# Reading a nanobody interface on a bacterial aldolase

The nanobody in this study covered a mostly helical patch on 2-dehydro-3-deoxy-6-phosphogalactonate aldolase from Gammaproteobacteria. Helices from near the two ends of the enzyme's chain met there, presenting a mix of nonpolar, polar and charged side chains.

Target sequence: MNKLFSQYLQQNPIIAILRGIQPQNCLAISQILYDLGIRIIEVPLNSPNPFISIQRLADTFQHKAIIGAGTVLTDQQVEQVYQAGGKIIIAPNLDLQVGIAAKQRQMLWLPGVFTPSEAFLALNHGADALKIFPAEAISPQTIKAWRTVLPVTSKLIAVGGINHHNIHLYLTYCDGIGIGNGLFNVGDDTATVLNKTKSILQTIN

Starting nanobody (VHH): EVQLVESGGGLVQAGGSLRLSCVASGITISSESLAWYRQPPGNERDWVATIILEDTFYADSVKGRFTVSRDNAKNTLYLQMNSLEPEDTATYYCWDEKKNIWGQGTLVTVSS

Predicted starting complex, target first:
């Protein structure tokens, strides 16, 4: 799982965040993202019927993309994501019970961190990557400084406030970028998602 | 004022082909995002295909077998369905996503 995660990030560093996606729309939206080259997709658990969306995405993409959940706050939620077929657990915070639950199920665990102390604690407990959140509140130069002390194998994912203007600055020091509104907002039609996604991908190429 | 009317459904044997049409009025399809959905008997509506300008997107279950296209002169969206399987049995709907307007559907029955 971790090797596949690294391969997908190298191919395309974008993790799609489908906050608010409806189950009836998730396949159409996600197929567009996939066809444009996105390989890692999360459904935040504060979305409508998120386990149905995760199940539909996992059933469709299980061998060609990594599907899972964001905004995972409890170990019970980790179990629910697991039962829906999700493989990646992304959280806004560092909760060791969430991490233990995810690692016991051989899932990817990406806890939210904002300081070096949190980063080392997460890595020491088996985090597969570090979600730097909210990234807009931390400069790329500060992330560069983290790189001087973190293990060289550490994966950094910048999330929050990243758009086509600043994405290249964060990609200089990060292995991936989590993007929500820059790809999908509630109420967007498929044409809007297609155009937003092309815009972001053109910026990083 | 805006209407979508599907046609071309019917009974077909497994392995056969059908071409569905969705005739639009009150809109110009060349400037719209349009989709095909289907509802199998007793099940929820499933996404089949979407066309956005020149770009087409397909559900995995139909990729390689179904082709979505449009004829701007006739203001008509098409779904060409080849290699039909019994699992393709459903009522097929045309949808204008932006306006949230559905057609009334056309039934496709695939016999084994």
């Amino acid at each position: 799982m971790n090797k596949l995660f690294s391969q997908y990030l190298q191919q395309n560093p974008i993790i799609a965040i489908l906050r608010g996606i409806q189950p009836q729309n998730c396949l159409a939206i996600s197929q567009i993202l996939y066809d444009l080259g996105i390989r890692i997709i999360e459904v935040p658990l504060n979305s409508p019927n998120p386990f149905i969306s995760i199940q539909r995405l996992a059933d469709t993409f299980q061998h060609k993309a990594i599907i899972g959940a964001g905004t995972v706050l409890t170990d019970q939620q980790v179990e629910q994501v697991y039962q829906a077929g999700g493989k990646i657990i992304i959280a806004p915070n560092l909760d060791l019970q969430v991490g233990i639950a995810a690692k016991q199920r051989q899932m990817l665990w990406l806890p939210g961190v904002f300081t070096p102390s949190e980063a080392f604690l997460a890595l020491n407990h088996g985090a597969d990557a570090l979600k730097i959140f909210p990234a807009e509140a931390i400069s790329p130069q500060t992330i560069k400084a983290w790189r001087t002390v973190l293990p060289v194998t550490s994966k950094l994912i910048a999330v929050g406030g990243i758009n086509h203007h600043n994405i290249h600055l964060y990609l200089t020091y990060c292995d991936g970028i989590g993007i929500g509104n820059g790809l999908f907002n509630v109420g967007d039609d498929t044409a809007t998602v297609l155009n937003k996604t092309k815009s972001i991908l053109q910026t990083i190429n | 004022e805006v209407q979508l009317v599907e046609s071309g459904g019917g009974l077909v044997q497994a392995g056969g082909s059908l071409r569905l049409s969705c005739v639009a009025s009150g809109i110009t399809i060349s400037s719209e995002s349009l989709a095909w959905y289907r509802q199998p008997p007793g099940n929820e509506r499933d996404w089949v295909a979407t066309i956005i300008l020149e770009d087409t997107f397909y559900a995995d279950s139909v990729k390689g077998r179904f082709t979505v296209s449009r004829d701007n002169a006739k203001n008509t969206l098409y779904l060409q369905m080849n290699s039909l399987e019994p699992e393709d049995t459903a009522t097929y709907y045309c949808w204008d996503e932006k306006k949230n307007i559905w057609g009334q559907g056309t039934l496709v029955t695939v016999s084994s």

Residues are numbered sequentially along each chain, not by an antibody scheme. All structures and binding effects described here were computed, and none was measured in a laboratory.

At the start, the binder's framework Trp47 lay against target Leu27, Ala28 and Gln31, while its Glu44 and Asp60 formed salt bridges with target Arg56 and Lys64. CDR2 covered the area around target Ile32 and Leu194, and CDR3 reached target Asp189 and Thr190. Each mutant carried one or two swaps and was compared with the template, meaning the best design up to that point.

## Asp55Ser

Binder Asp55, in CDR2, rested on target Leu194 and formed a salt bridge with target Lys198. Swapping it for serine left the nanobody a stronger predicted binder, and this mutant became the template.

Ser55 only grazed Leu194, and the salt bridge was gone. The contacts alone did not explain the gain, though holding a charge against a leucine may have cost more than the ion pair returned.

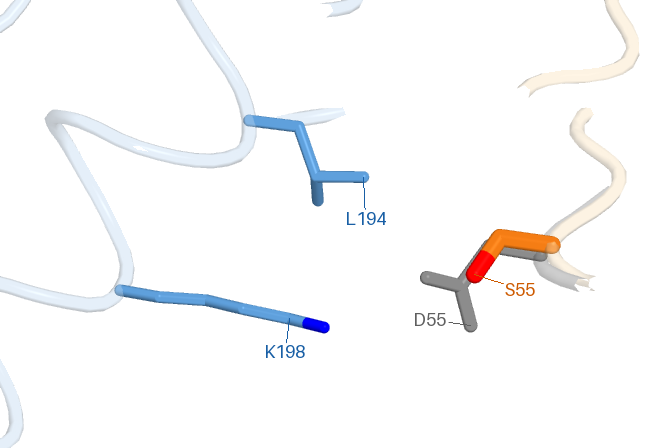
Asp55Ser beside target Leu194 and Lys198, with the old side chain gray, the new one orange and target residues blue. Dashes in these pictures mark polar contacts in a single prediction; the discussion ignores those that don't recur across predictions.

## Glu97Asp

Binder Glu97, in CDR3, packed against target Asp189 and Thr190 and hydrogen-bonded to Thr190, including its backbone. With aspartate there, the modelled complex appeared less stable than the template, so glutamate stayed.

Asp97 made the same kinds of contact, and binder Lys98 now touched target Asp189. No lost interaction accounted for the result, but a side chain shorter by one methylene may have reached its partners with poorer geometry.

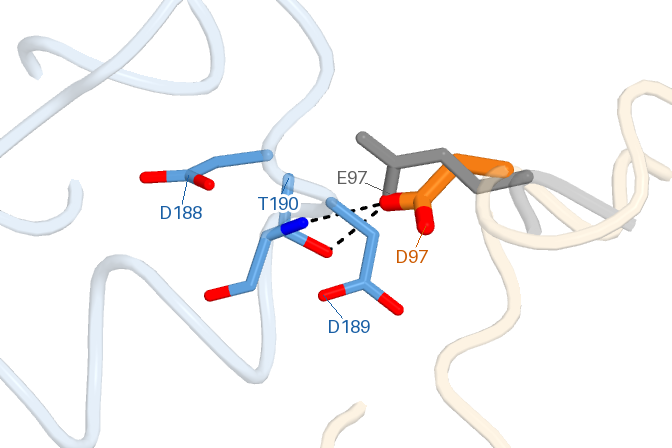
Glu97Asp with target Asp188, Asp189 and Thr190.

## Ile52Leu

Binder Ile52, in CDR2, sat against target Thr190, Ala191 and Leu194. Leucine in its place was a large loss for predicted binding and was rejected.

The mutant could not be placed reliably on the target. Leucine matches isoleucine in size but branches one carbon farther from the backbone, which suggested that this spot demanded a particular shape as well as hydrophobicity.

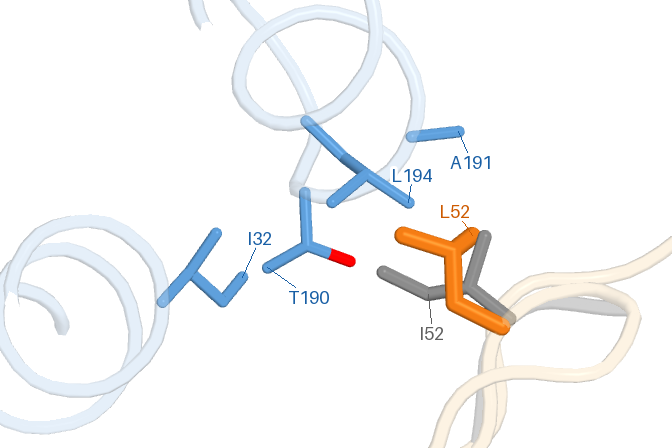
Ile52Leu with target Ile32, Thr190, Ala191 and Leu194.

## Lys99Arg

Binder Lys99, in CDR3, had no persistent contact with the target. The swap to arginine left a weaker predicted binder, and the template was unchanged.

Arg99 kept the positive charge and likewise found no steady partner, so the contacts offered no explanation.

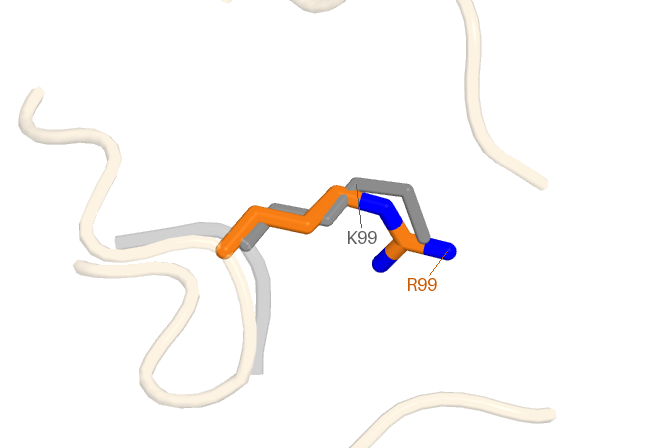
Lys99Arg, with no target residue close enough to be drawn.

## Glu54Asp + Ser55Tyr

In the binder's CDR2, Glu54 made no lasting target contact and Ser55 just brushed target Leu194. Carrying aspartate and tyrosine at these positions, the computed complex appeared more stable than the template, and both swaps were carried forward.

Asp54 stayed clear of the target, while Tyr55 packed against Leu194 and Lys198 and hydrogen-bonded to the lysine. A tyrosine ring can cover nonpolar carbon while its hydroxyl meets a polar group. That made it a plausible contributor, although the two swaps were not tested separately.

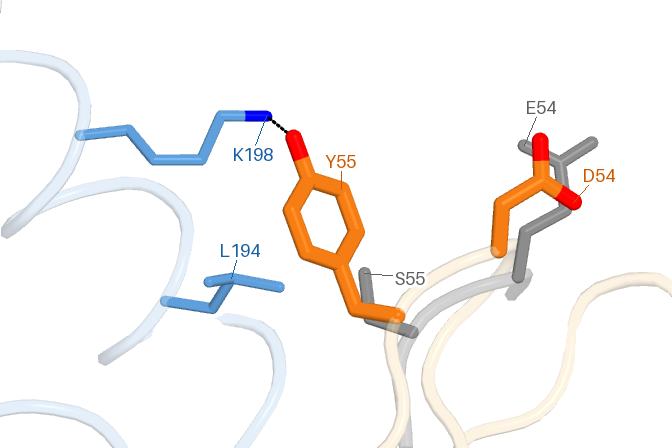
Glu54Asp + Ser55Tyr with target Leu194 and Lys198.

## Ile52Thr

Binder Ile52 still lay across target Thr190, Ala191 and Leu194. Threonine there was a severe loss for predicted binding, and isoleucine was retained.

Thr52 kept contact with Thr190 and Ala191 and added a hydrogen bond to the Ala191 backbone, while binder Leu53 also came against Ala191. However, position 52 no longer reached Leu194. The new polar bond apparently could not make up for the lost nonpolar fit.

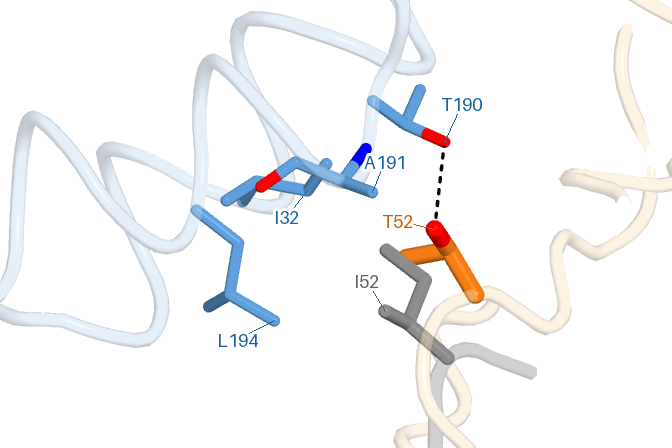
Ile52Thr with target Ile32, Thr190, Ala191 and Leu194.

## Leu53Gly

Binder Leu53, in CDR2, had no steady target contact in the template. Replacing it with glycine left a stronger predicted binder, which became the new template.

Gly53 made no steady contact either. The only addition was binder Lys63 coming near target Lys64, a like-charge pairing that would hardly help. Glycine permits backbone angles that other residues avoid and may have eased the CDR2 turn, but the contacts did not reveal the cause.

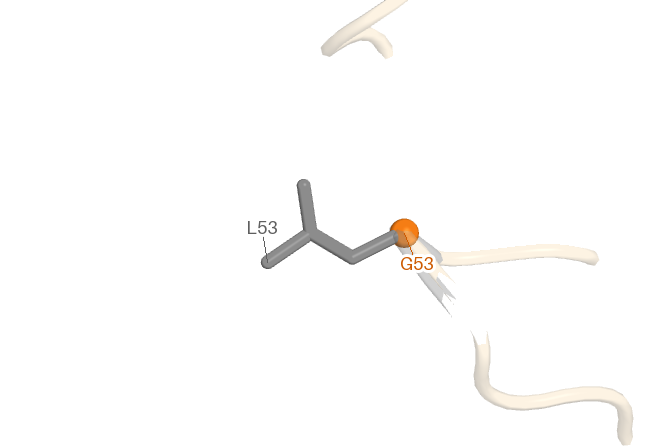
Leu53Gly, with no target residue near enough to be shown.

## Glu97Leu

Binder Glu97 lay against target Asp189 and Thr190, hydrogen-bonding to the latter. With leucine substituted, the predicted complex appeared far less stable than the template, and the mutant was dropped.

No dependable binding arrangement emerged. A leucine side chain cannot accept hydrogen bonds, so the swap probably removed a polar anchor on Thr190.

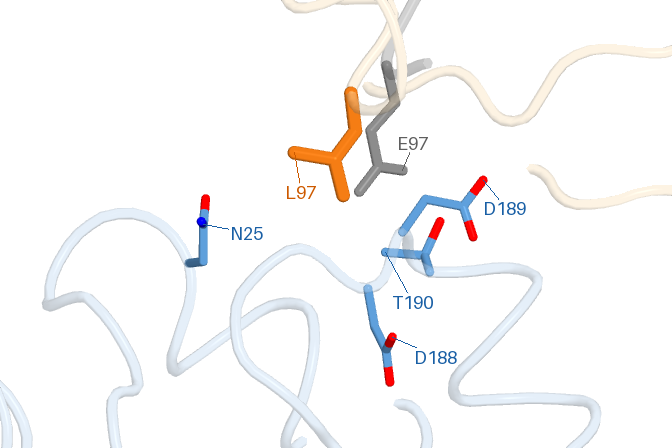
Glu97Leu with target Asn25, Asp188, Asp189 and Thr190.

## Phe57His

Binder Phe57, in CDR2, packed against target Ile32, Asp35 and Leu194. Histidine was a large loss for computed binding and was not adopted.

The mutant's position on the target was uncertain. Histidine retains a flat ring but is much more polar, which probably made it a poor neighbor for Ile32 and Leu194.

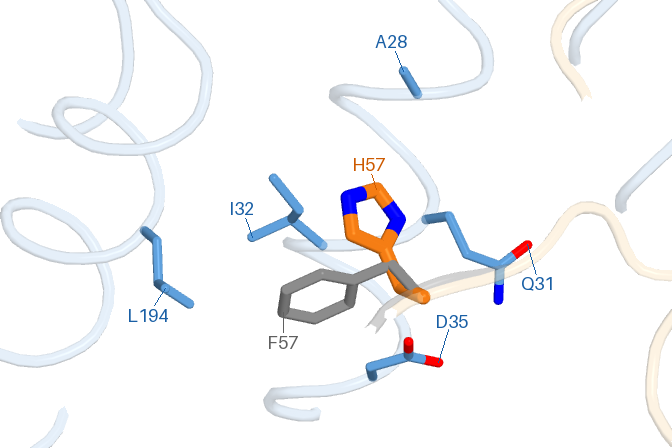
Phe57His with target Ala28, Gln31, Ile32, Asp35 and Leu194.

## Phe57Trp + Glu97Thr

Binder Phe57 covered target Ile32, Asp35 and Leu194, while binder Glu97 engaged target Asp189 and Thr190. Tryptophan and threonine together left a much weaker predicted binder, so neither was kept.

The modelling gave no trustworthy complex. Tryptophan may have crowded the site, and threonine may have been too short to replace glutamate's hydrogen bonds. Either could have been responsible.

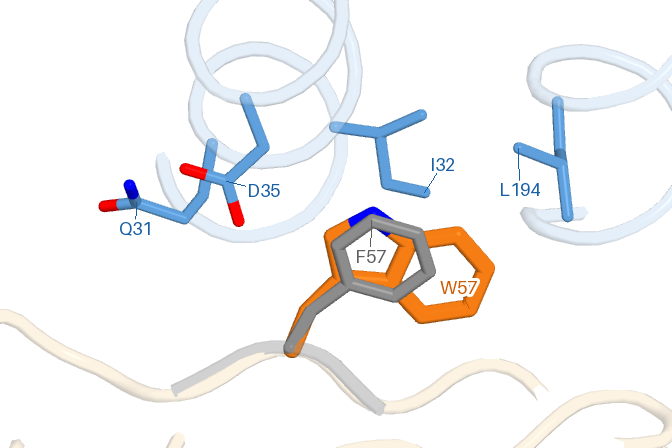
Phe57Trp, from the mutant overlaid on the template's pose, with target Gln31, Ile32, Asp35 and Leu194.

## Ser33Ile + Glu97Lys

Binder Ser33, in CDR1, lightly touched target Thr190 and Ala191, near where binder Glu97 bonded to Thr190. Carrying isoleucine and lysine, the modelled complex appeared far less stable than the template, which remained in place.

The mutant had no well-defined placement. Lysine might seem a natural partner for target Asp189, but it cannot accept a hydrogen bond as glutamate does. Added bulk at position 33 was another possible cause.

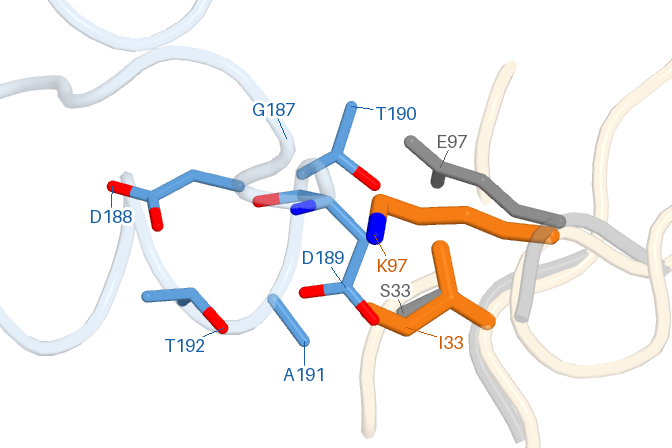
Ser33Ile + Glu97Lys, overlaid on the template's pose, with target Gly187, Asp188, Asp189, Thr190, Ala191 and Thr192.

## Ser33Leu + Tyr58Ser

Both binder residues made only glancing contacts, Ser33 with target Thr190 and Ala191, and Tyr58 of CDR2 with target Gln31. The paired swap to leucine and serine was a heavy loss for predicted binding and was discarded.

Again no reliable complex was obtained, this time with Glu97 intact. Leucine may have been too large for the gap beside Thr190, or Tyr58 may have supported the binder's own structure.

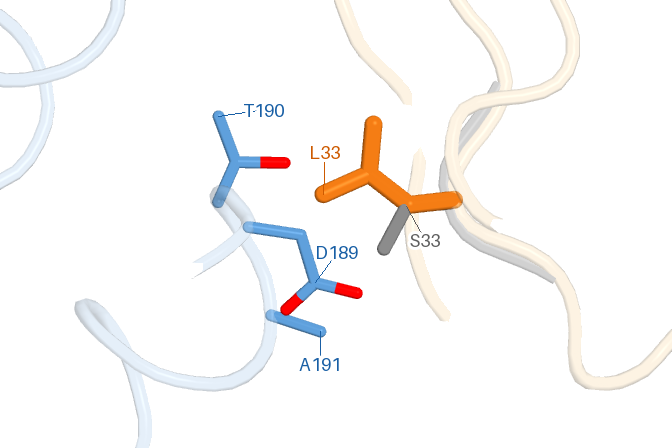
Ser33Leu, from the mutant overlaid on the template's pose, with target Asp189, Thr190 and Ala191.

## Tyr55Arg + Tyr58Ile

Binder Tyr55 lay on target Leu194 and Lys198 and hydrogen-bonded to the lysine, while binder Tyr58 skimmed target Gln31. Arginine and isoleucine in their places left a far weaker predicted binder, and both tyrosines stayed.

The binding geometry could not be established. Arginine would have brought a positive charge close to Lys198, a plausible penalty, but its effect could not be separated from the loss of Tyr58.

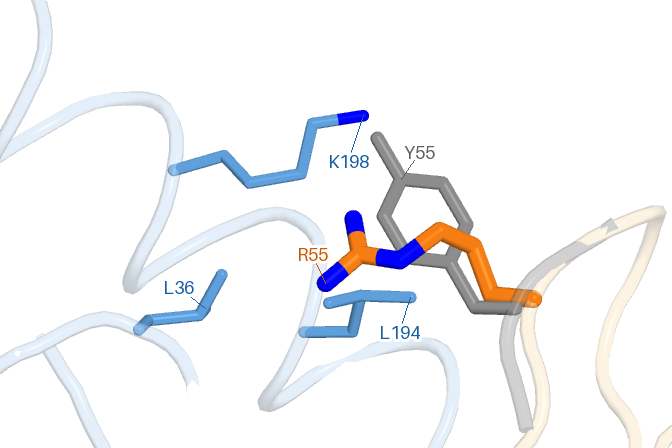
Tyr55Arg, from the mutant overlaid on the template's pose, with target Leu36, Leu194 and Lys198.

## Tyr55Phe + Glu97Ala

Binder Tyr55 hydrogen-bonded to target Lys198, and binder Glu97 to target Thr190. With phenylalanine and alanine, the computed complex appeared much less stable than the template, and the mutant was set aside.

No convincing arrangement was found. Each swap removed a hydrogen-bonding group, so both may have contributed, and the result fitted the earlier losses at position 97.

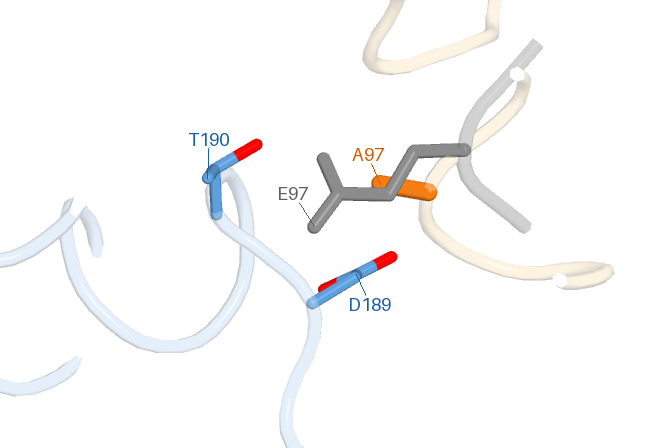
Glu97Ala with target Asp189 and Thr190.

## Ser33Ala + Phe57Ile

Binder Ser33 grazed target Thr190 and Ala191, and binder Phe57 rested on target Ile32, Asp35 and Leu194. Alanine and isoleucine together were a gain for predicted binding, and this mutant became the template.

Ala33 lightly touched target Asp189, Thr190 and Ala191, while Ile57 packed along one target helix at Ala28, Gln31 and Ile32. Binder Tyr37 gained packing against target Gln24 and a hydrogen bond to its backbone, and binder Thr50 met target Thr190. Binder Tyr55 let go of Lys198 and now hydrogen-bonded to target Asp35, and binder Asp60 lost contact with target Thr60.

Such widespread changes suggested that the nanobody had settled into a shifted position. Compact nonpolar side chains may have allowed this, but neither swap could be credited alone.

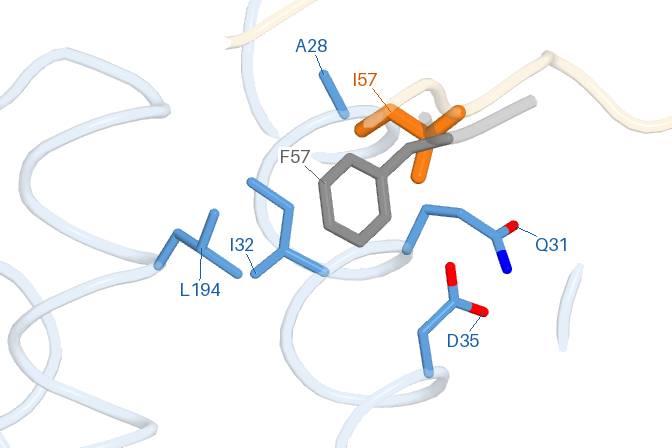
Phe57Ile with target Ala28, Gln31, Ile32, Asp35 and Leu194.

## Ile52Val

In the new template, binder Ile52 still touched target Thr190, Ala191 and Leu194. Valine left a much weaker predicted binder and was rejected.

Val52 kept Thr190 and Ala191 but fell short of Leu194, as threonine had. Taken with the leucine result, this suggested that the position needed both the length and the branching of isoleucine.

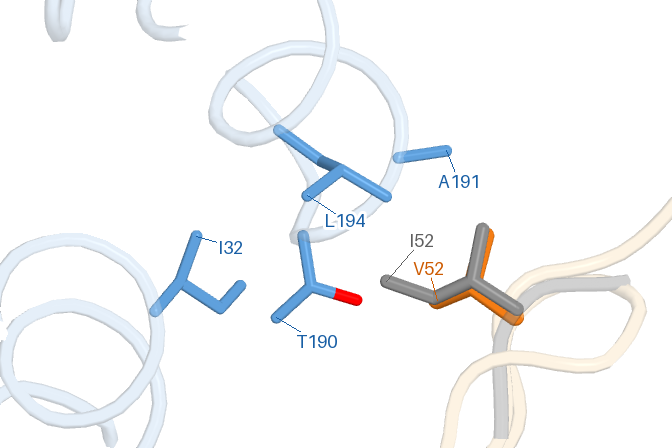
Ile52Val with target Ile32, Thr190, Ala191 and Leu194.

## Thr50Ser + Tyr55Phe

In the binder's CDR2, Thr50 packed against target Thr190, while Tyr55 rested on target Leu194 and hydrogen-bonded to target Asp35. Carrying serine and phenylalanine, the predicted complex appeared far less stable than the template, so neither swap was retained.

Ser50 had no steady contact, and Phe55 packed against target Ile32, Leu36 and Leu194 without the bond to Asp35. Binder Ile52 gained contact with Ile32, but binder Tyr37 no longer packed on Gln24. The extra nonpolar contacts apparently did not offset the loss of a methyl and a hydroxyl, whose separate roles remained unresolved.

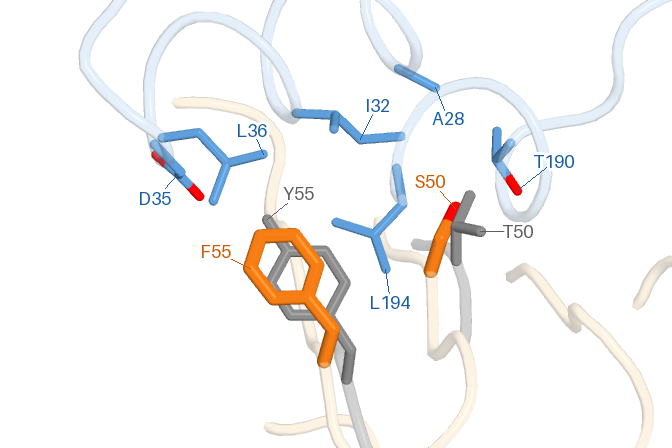
Thr50Ser + Tyr55Phe with target Ala28, Ile32, Asp35, Leu36, Thr190 and Leu194.

## The best design and what the target favors

The best design overall differed from the start by Ser33Ala + Leu53Gly + Glu54Asp + Asp55Tyr + Phe57Ile. It was predicted to bind far better than the starting nanobody, and its interface was modelled with confidence.

Final sequence: EVQLVESGGGLVQAGGSLRLSCVASGITISSEALAWYRQPPGNERDWVATIIGDYTIYADSVKGRFTVSRDNAKNTLYLQMNSLEPEDTATYYCWDEKKNIWGQGTLVTVSS

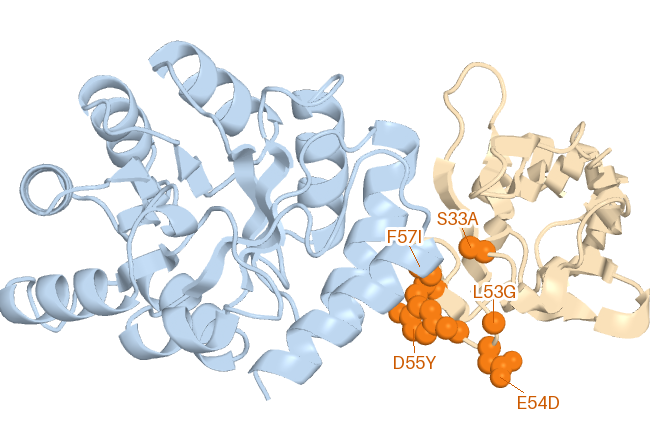
The whole final complex, with the target pale blue, the binder pale orange and the side chains that differ from the start as orange spheres.

The predictions favored two binder anchors around target Thr190: isoleucine at position 52, reaching across to Ala191 and Leu194, and glutamate at 97, supplying hydrogen bonds. Even close chemical relatives fared worse at both.

They also favored a nonpolar residue at binder position 57, best seen as isoleucine against target Ala28, Gln31 and Ile32, alongside a small alanine at 33. Tyrosine suited position 55, covering target Leu194 while offering a hydroxyl to Asp35, and glycine suited 53. Binder Thr50 added packing on Thr190. Framework Tyr37, Trp47, Asp60 and Trp102 completed the interface at target Gln24, Leu27, Ala28, Gln31 and Lys64, though none was swapped.

The predictions argued against replacing Ile52 or Glu97, and against histidine at 57 or arginine at 99. Less certainly, because the evidence came from paired swaps, they discouraged bulk at 33, tryptophan at 57, a positive charge or a missing hydroxyl at 55, and the loss of Thr50 or Tyr58.